# Nanobody edits against a bacterial PIN domain-containing protein

Target, a bacterial PIN domain-containing protein: MTKWVIDCSFAAALFLPDKASSRVNRFFSEHSDSRTLHVPMLWWYEMTNVLCVAERKKMLKEVDVQRITGLLSRFPLETDEAWGFPYIRRLYEVARTYGLSSYDAAYLELAIRIDAQLATLDKELIAAASACGVATHR

Starting nanobody (the binder), numbered sequentially along the chain: EVQLVESGGGLVQAGGSLRLSCVASGIDVEDSNLAWYRQPPGNERDWVATINVTYTEYADSVKGRFTVSRDNAKNTLYLQMNSLEPEDTATYYCWDTMHMIWGQGTLVTVSS

Backbone model:
């Protein structure tokens, strides 16, 4: 079982067209029976914001948002439950060490802690993962 | 429990047409992220087409020849394949991204 931490923008390409959409769709089909998918709690806030912004920009209708949220309820994601003072300490260390925002650091910190690989399209997060030996999918 | 069952494969001459079906249970195809993949003999599984709630997308090798569609009343995903070439010979699979489930596949053989 290979563990993967899934960046929000990476998953968003499943629902909103992106030049990377075919690569992202292929990622989820490859080795489908040999991997587990993990996200920090932040992911849900970020995905909600992605949908809200897309609706405000008229890229999605209200019915489309309802359909996407229904699909997300069935998506086999394991949500990490880290919180509290020890977590903020770890986030700060990762963010400072690799020059990341706290939001990006949440993904890398989770990947390090659970010995996972990282699925992201974010160049800064890819570079940080490389610097600390976390494999990525591009 | 989600199940996908492909059918419609067979032997067809180059230049011909074939329509594949993927009947779904446990999901509604109308609201699903579904795809077609194919595995040529002795090769890895290749992406063919994706259809989801906001877009439809095709691999460059099939654009203009293949069309994916849904029939919500029959809860079925279709792949219409036109202008078939020997290179299209493969086992074709239906895929549900959100449940991470494959169908069993249906064989298409295109003779020259």
């Amino acid at each position: 079982m290979t563990k993967w931490v899934i960046d929000c923008s990476f998953a968003a390409a499943l629902f909103l067209p992106d030049k990377a959409s075919s690569r992202v769709n292929r990622f989820f089909s490859e080795h489908s029976d040999s991997r587990t998918l993990h996200v920090p709690m932040l992911w849900w806030y970020e995905m909600t914001n992605v949908l809200c912004v897309a609706e405000r920009k008229k890229m999605l209708k209200e019915v489309d948002v309802q359909r996407i949220t229904g699909l997300l309820s069935r998506f086999p994601l394991e949500t990490d439950e880290a919180w509290g003072f020890p977590y903020i300490r770890r986030l700060y260390e990762v963010a400072r060490t690799y020059g990341l925002s706290s939001y990006d650091a949440a993904y890398l910190e989770l990947a390090i802690r659970i010995d996972a690989q990282l699925a992201t399209l974010d160049k800064e997060l890819i570079a940080a993962a490389s610097a600390c030996g976390v494999a990525t999918h591009r | 429990e989600v199940q996908l069952v492909e059918s419609g494969g067979g032997l067809v001459q180059a230049g011909g047409s074939l329509r594949l079906s993927c009947v779904a249970s446990g999901i509604d195809v109308e609201d699903s992220n579904l795809a077609w993949y194919r595995q040529p003999p002795g090769n890895e599984r290749d992406w063919v087409a994706t259809i989801n709630v906001t877009y439809t997308e095709y691999a460059d090798s099939v654009k203009g020849r293949f069309t994916v569609s849904r029939d919500n009343a029959k809860n079925t995903l279709y792949l219409q394949m036109n202008s078939l070439e020997p290179e299209d010979t493969a086992t074709y699979y239906c895929w549900d991204t959100m449940h991470m489930i494959w169908g069993q596949g249906t064989l298409v053989t295109v003779s020259s």

All structures and binding effects described here were computed, and none was measured.

Mutant 1. The binder's asparagine 52 (CDR2) was changed to tyrosine and methionine 98 (CDR3) to tryptophan. Asn52 had hydrogen-bonded to the backbone of target Leu14, while Met98 lay against target Phe15, Leu71 and Phe75. Predicted binding was far weaker than for the starting design, which remained the running best. No reliable pose emerged. Either large ring may have crowded its site.

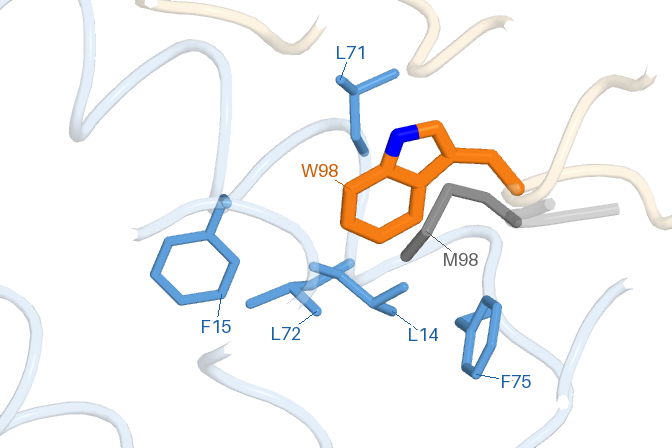
Methionine 98 to tryptophan near target Phe15, Leu71 and Phe75, with the old side chain gray, the new one orange and target residues blue. These views use one predicted model apiece and draw its polar contacts as dashes; the text follows the consensus of the predictions, so the two can differ.

Mutant 2. Asparagine 33 (CDR1) became threonine and asparagine 52 became histidine. Both had formed hydrogen bonds with the backbone of target Leu14. Computed binding went down sharply, and the edits were dropped. The model could not place this binder with confidence. Disrupted backbone bonding or the bulk of histidine could have been responsible.

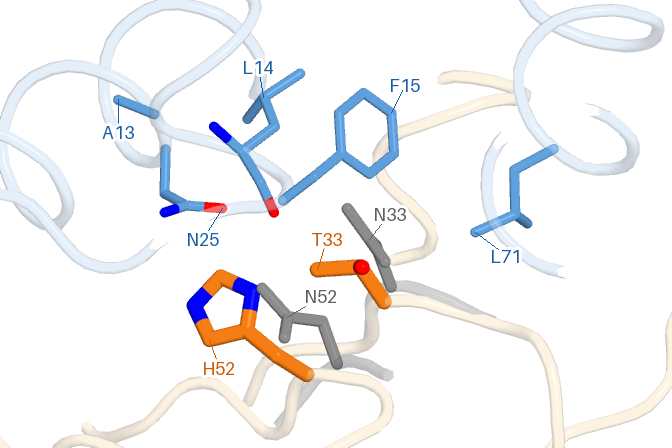
Asparagine 33 to threonine and asparagine 52 to histidine, overlaid on the earlier pose near target Leu14 and Phe15.

Mutant 3. In CDR1, aspartate 31 was changed to isoleucine and asparagine 33 to leucine. Asp31 had rested against target Arg67 in a salt bridge, and Asn33 had bonded to the Leu14 backbone. Predicted affinity was lower, so neither edit was kept. The pose was uncertain, but hydrocarbon side chains cannot reproduce either polar interaction, which may explain the decline.

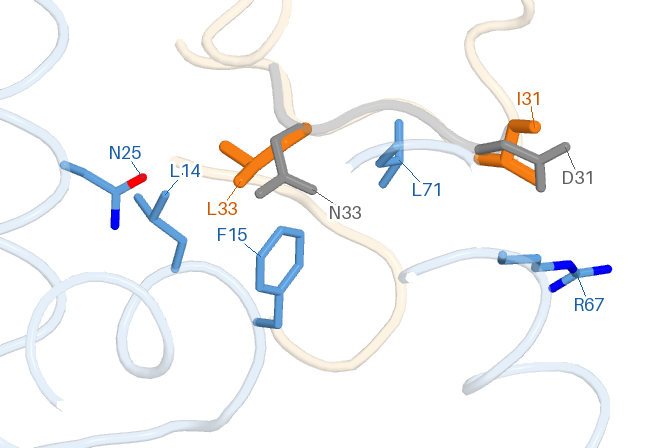
Aspartate 31 to isoleucine and asparagine 33 to leucine, with target Leu14, Phe15 and Arg67.

Mutant 4. Asparagine 33, hydrogen-bonded to the backbone of target Leu14, was changed to aspartate alone. The edit was expected to reduce affinity greatly and was discarded. No dependable pose was found. Aspartate has nearly the same shape but lacks the amide hydrogens, so it probably removed a bond to a backbone carbonyl while placing a charge beside nonpolar residues.

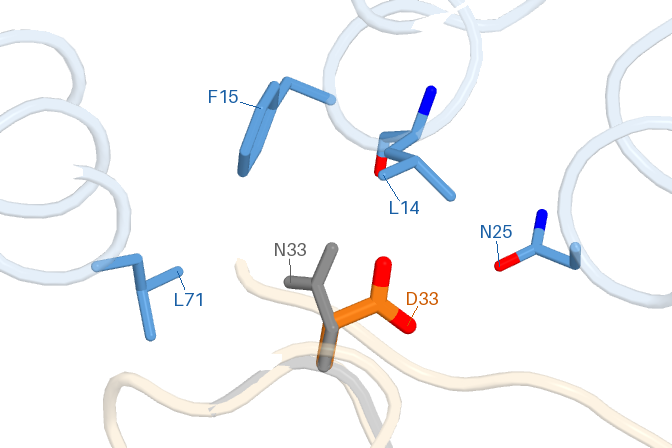
Asparagine 33 to aspartate, overlaid on the earlier pose beside target Leu14, Phe15, Asn25 and Leu71.

Mutant 5. Asparagine 33 became isoleucine and methionine 100 (CDR3) became tyrosine. The former had bonded to the target's Leu14 backbone, and the latter had touched Ser32 and Pro76. Predicted binding was weaker, leaving the running best unchanged. With no trustworthy pose, the loss of the Asn33 amide was a plausible cause but could not be separated from the added ring.

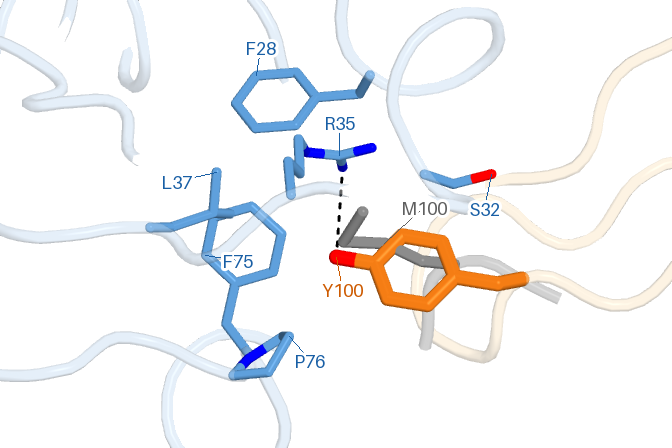
Methionine 100 to tyrosine, with target Phe28, Ser32, Leu37 and Pro76.

Mutant 6. Histidine 99 in CDR3, which lay against target Arg74, was changed to glycine. Computed binding went up, and this mutant became the running best. Gly99 only grazed Arg74, but binder Asp96 gained a salt bridge to it, while binder Thr97 lost contact with target Phe28. Removing the ring probably gave the arginine room, or the loop freedom, to form the charge pair.

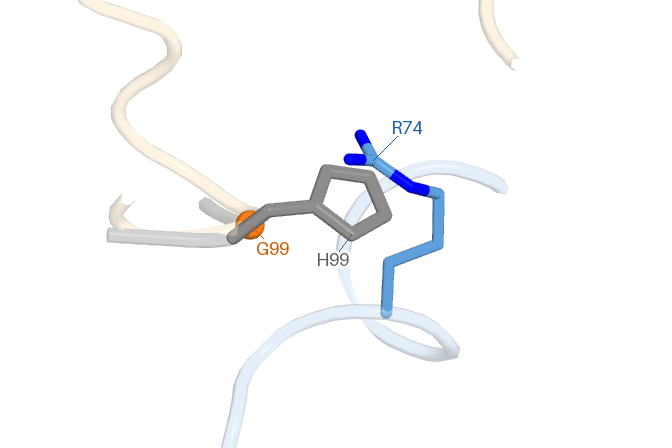
Histidine 99 to glycine beside target Arg74.

Mutant 7. Tryptophan 95, at the base of CDR3, was changed to proline. Its ring had covered target Phe28, Ser29 and Ser32. Predicted affinity was much lower than for the running best, and the edit was not kept. The binder had no well-defined pose. Proline offers little of the indole's surface and may also have distorted the backbone.

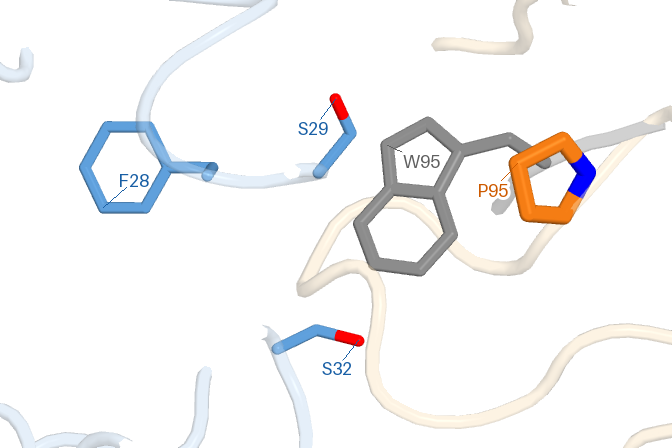
Tryptophan 95 to proline, overlaid on the earlier pose with target Phe28, Ser29 and Ser32.

Mutant 8. Isoleucine 27 (CDR1) and tryptophan 95 were both changed to valine. Ile27 had touched target Arg74, and Trp95 had spanned Phe28, Ser29 and Ser32. Computed binding fell steeply, and both edits were dropped. No pose was convincing. Given the proline result, loss of the large ring was the likelier cause, although the position 27 edit was never tested alone.

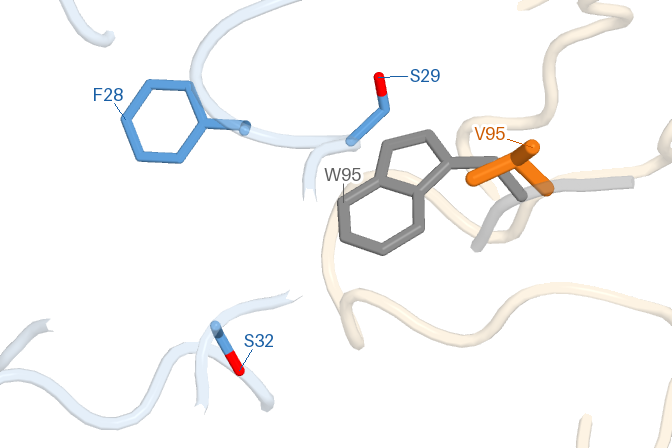
Tryptophan 95 to valine, with target Phe28, Ser29 and Ser32.

Mutant 9. Aspartate 31 became arginine and asparagine 33 became methionine. In the running best, Asp31 formed a salt bridge with target Arg67, while Asn33 bonded to the Leu14 backbone and touched Phe15. The pair was expected to reduce affinity substantially and was set aside. The pose was unresolved. Arg31 would probably have repelled Arg67, and methionine could not replace the amide's hydrogen bond.

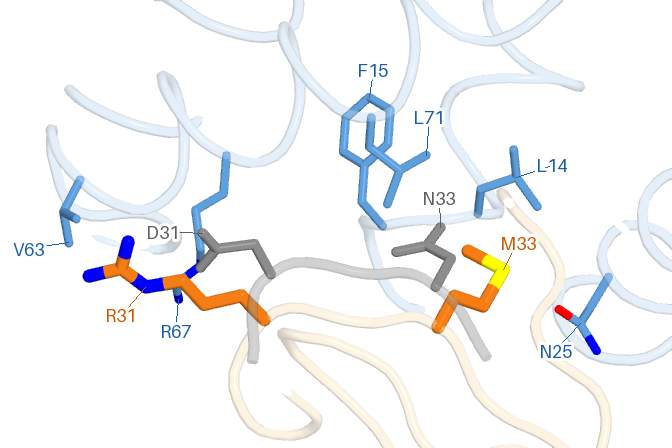
Aspartate 31 to arginine and asparagine 33 to methionine, with target Leu14, Phe15 and Arg67.

Mutant 10. Valine 53 (CDR2) was changed to isoleucine and aspartate 96 (CDR3) to glutamate. Val53 had sat against target Arg67 and Ile68, and Asp96 had paired with Arg74. Predicted affinity was higher, and both edits entered the running best. Ile53 contacted Asp64 and Arg67, Glu96 kept the salt bridge, and binder Thr97 regained Phe28. Each edit added a carbon without changing chemical character, and either may have improved the reach to this target helix.

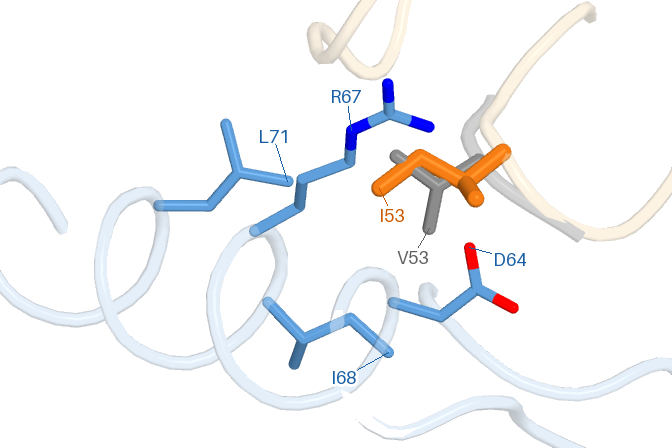
Valine 53 to isoleucine, with target Asp64, Arg67, Ile68 and Leu71.

Mutant 11. In CDR2, asparagine 52 became alanine and threonine 54 became valine. They had hydrogen-bonded to the backbones of target Leu14 and Phe15, respectively, and Thr54 had also leaned on Phe15. Predicted binding was stronger, making this the running best. Ala52 scarcely reached Leu14, Val54 met Leu60 and Asp64, and Ile53 added contacts with Ile68 and Leu71. Binder Glu30 exchanged its salt bridge with Arg67 for a backbone hydrogen bond, Asp31 lost its packing there, and Thr97 left Phe28. Better nonpolar packing by CDR2 apparently outweighed these losses, although neither edit could be credited alone.

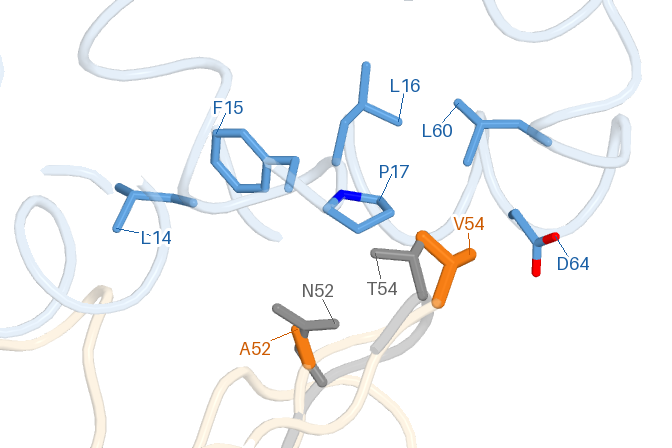
Asparagine 52 to alanine and threonine 54 to valine, with target Leu14, Phe15, Leu60 and Asp64.

Mutant 12. Tyrosine 55 (CDR2) was changed to methionine. It had nestled against target Leu14, Phe15, Leu16, Pro17 and Ser21, with hydrogen bonds to Asn25 and the backbones of Ala13 and Leu14. Computed binding went down markedly, so tyrosine was retained. Met55 touched the same residues but made none of the hydrogen bonds. This suggested that the site needed tyrosine's hydroxyl, and perhaps its rigid ring, as well as nonpolar bulk.

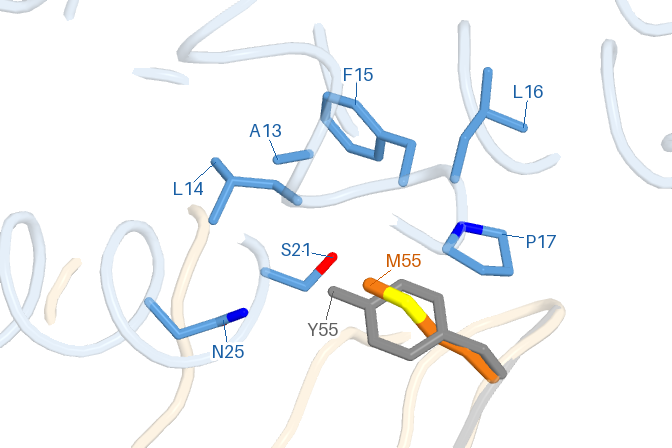
Tyrosine 55 to methionine, with target Ala13 to Pro17, Ser21 and Asn25.

Mutant 13. Asparagine 33 became isoleucine and threonine 97 (CDR3) became valine. Asn33 had bonded to the backbone of target Leu14, and Thr97 had rested against the same residue. Predicted affinity was lower, and neither edit was carried forward. Ile33 contacted Leu14, Phe15 and Leu71, while Val97 kept the old contact. The extra packing probably failed to repay the missing hydrogen bond, although a cost from Val97 could not be excluded.

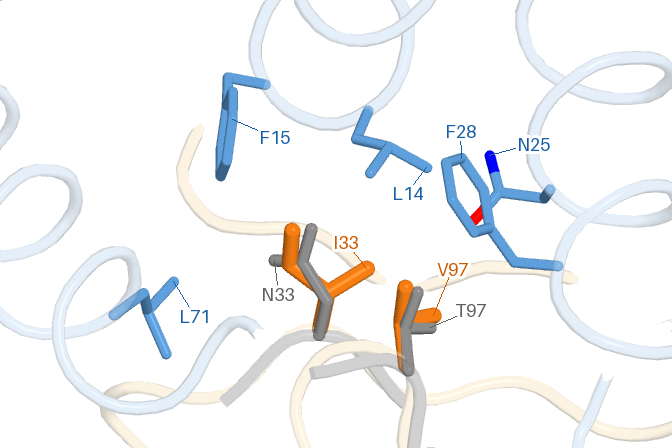
Asparagine 33 to isoleucine and threonine 97 to valine, with target Leu14, Phe15, Phe28 and Leu71.

Mutant 14. Tryptophan 95, lying across target Phe28, Ser29 and Ser32, was changed to threonine. Predicted binding was much weaker, and the running best stood. Thr95 made no lasting target contact, and binder Tyr37 lost its packing on Ser29. Elsewhere, Asn33 and Thr97 bonded to target Asn25, Glu30 returned to its salt bridge, and binder Arg70 was no longer close to target Arg67. These shifts apparently could not compensate for the lost ring.

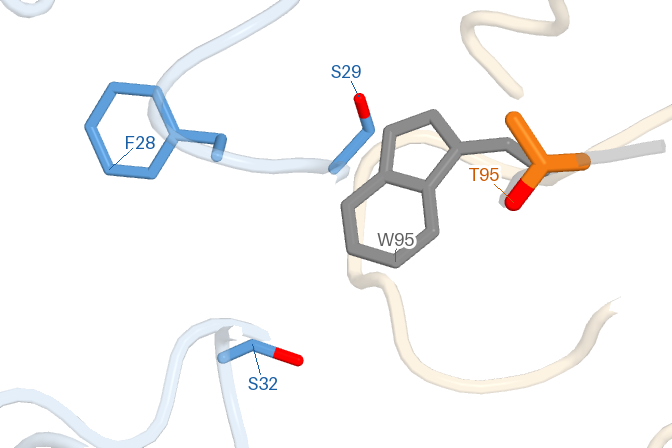
Tryptophan 95 to threonine, with target Phe28, Ser29 and Ser32.

Mutant 15. Alanine 52, in only marginal contact with target Leu14, was changed to leucine. The edit was expected to reduce affinity greatly and was discarded. Leu52 did reach Leu14, but binder Tyr55 lost both its packing and its hydrogen bond there. Glu30 regained its salt bridge and Asp31 its packing with target Arg67. The larger residue probably displaced Tyr55, consistent with the declines in mutants carrying tyrosine or histidine at position 52.

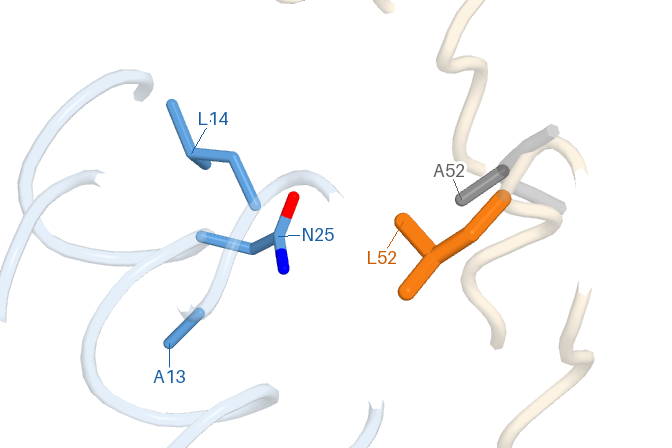
Alanine 52 to leucine, with target Ala13, Leu14 and Asn25.

Mutant 16. Methionine 100, which touched target Ser32 and Pro76, was changed to phenylalanine. Predicted affinity was essentially unchanged, and methionine was kept. Phe100 preserved those contacts and also reached Phe28 and Leu37. The contacts did not explain why the wider packing brought no benefit.

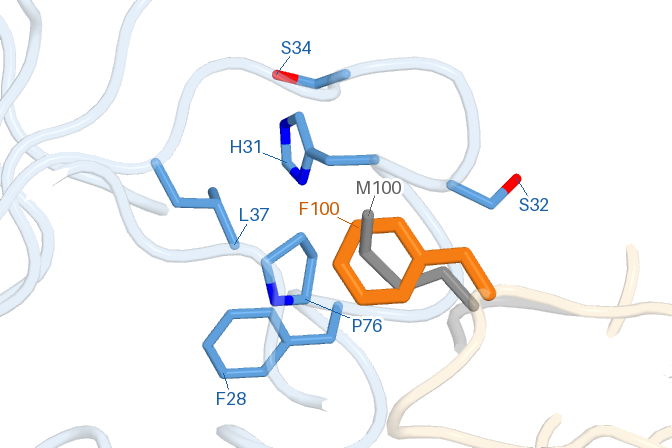
Methionine 100 to phenylalanine, with target Phe28, Ser32, Leu37 and Pro76.

The best design overall was mutant 11, with far stronger predicted binding than the start and a confidently modelled interface. It carried asparagine 52 to alanine, valine 53 to isoleucine, threonine 54 to valine, aspartate 96 to glutamate and histidine 99 to glycine.

Final sequence: EVQLVESGGGLVQAGGSLRLSCVASGIDVEDSNLAWYRQPPGNERDWVATIAIVYTEYADSVKGRFTVSRDNAKNTLYLQMNSLEPEDTATYYCWETMGMIWGQGTLVTVSS

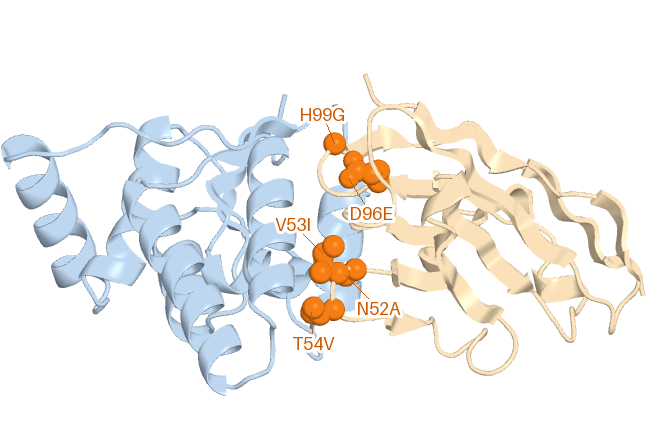
The final complex, with the target pale blue, the binder pale orange and side chains that differ from the start as orange spheres.

Against this target, the predictions favored a binder with tyrosine at 55 and asparagine at 33, both hydrogen-bonding to the target backbone around Leu14, and tryptophan at 95 covering target Phe28, Ser29 and Ser32. They favored a small residue at 52, apparently to leave room for Tyr55, and branched nonpolar residues at 53 and 54 facing the target from Leu60 to Leu71. Acidic residues at 31 and 96 paired with target Arg67 and Arg74, the latter pairing appearing once position 99 was glycine. Methionine at 98 lay against target Phe15, Leu71 and Phe75, and position 100 accepted methionine or phenylalanine.

The clearest things to avoid, by these predictions, were a smaller residue at 95, a bulky one at 52, methionine at 55 and aspartate at 33. Every other mutant that replaced Asn33, including those that also removed the acid at 31, had lower predicted affinity, although those edits were only tested in pairs.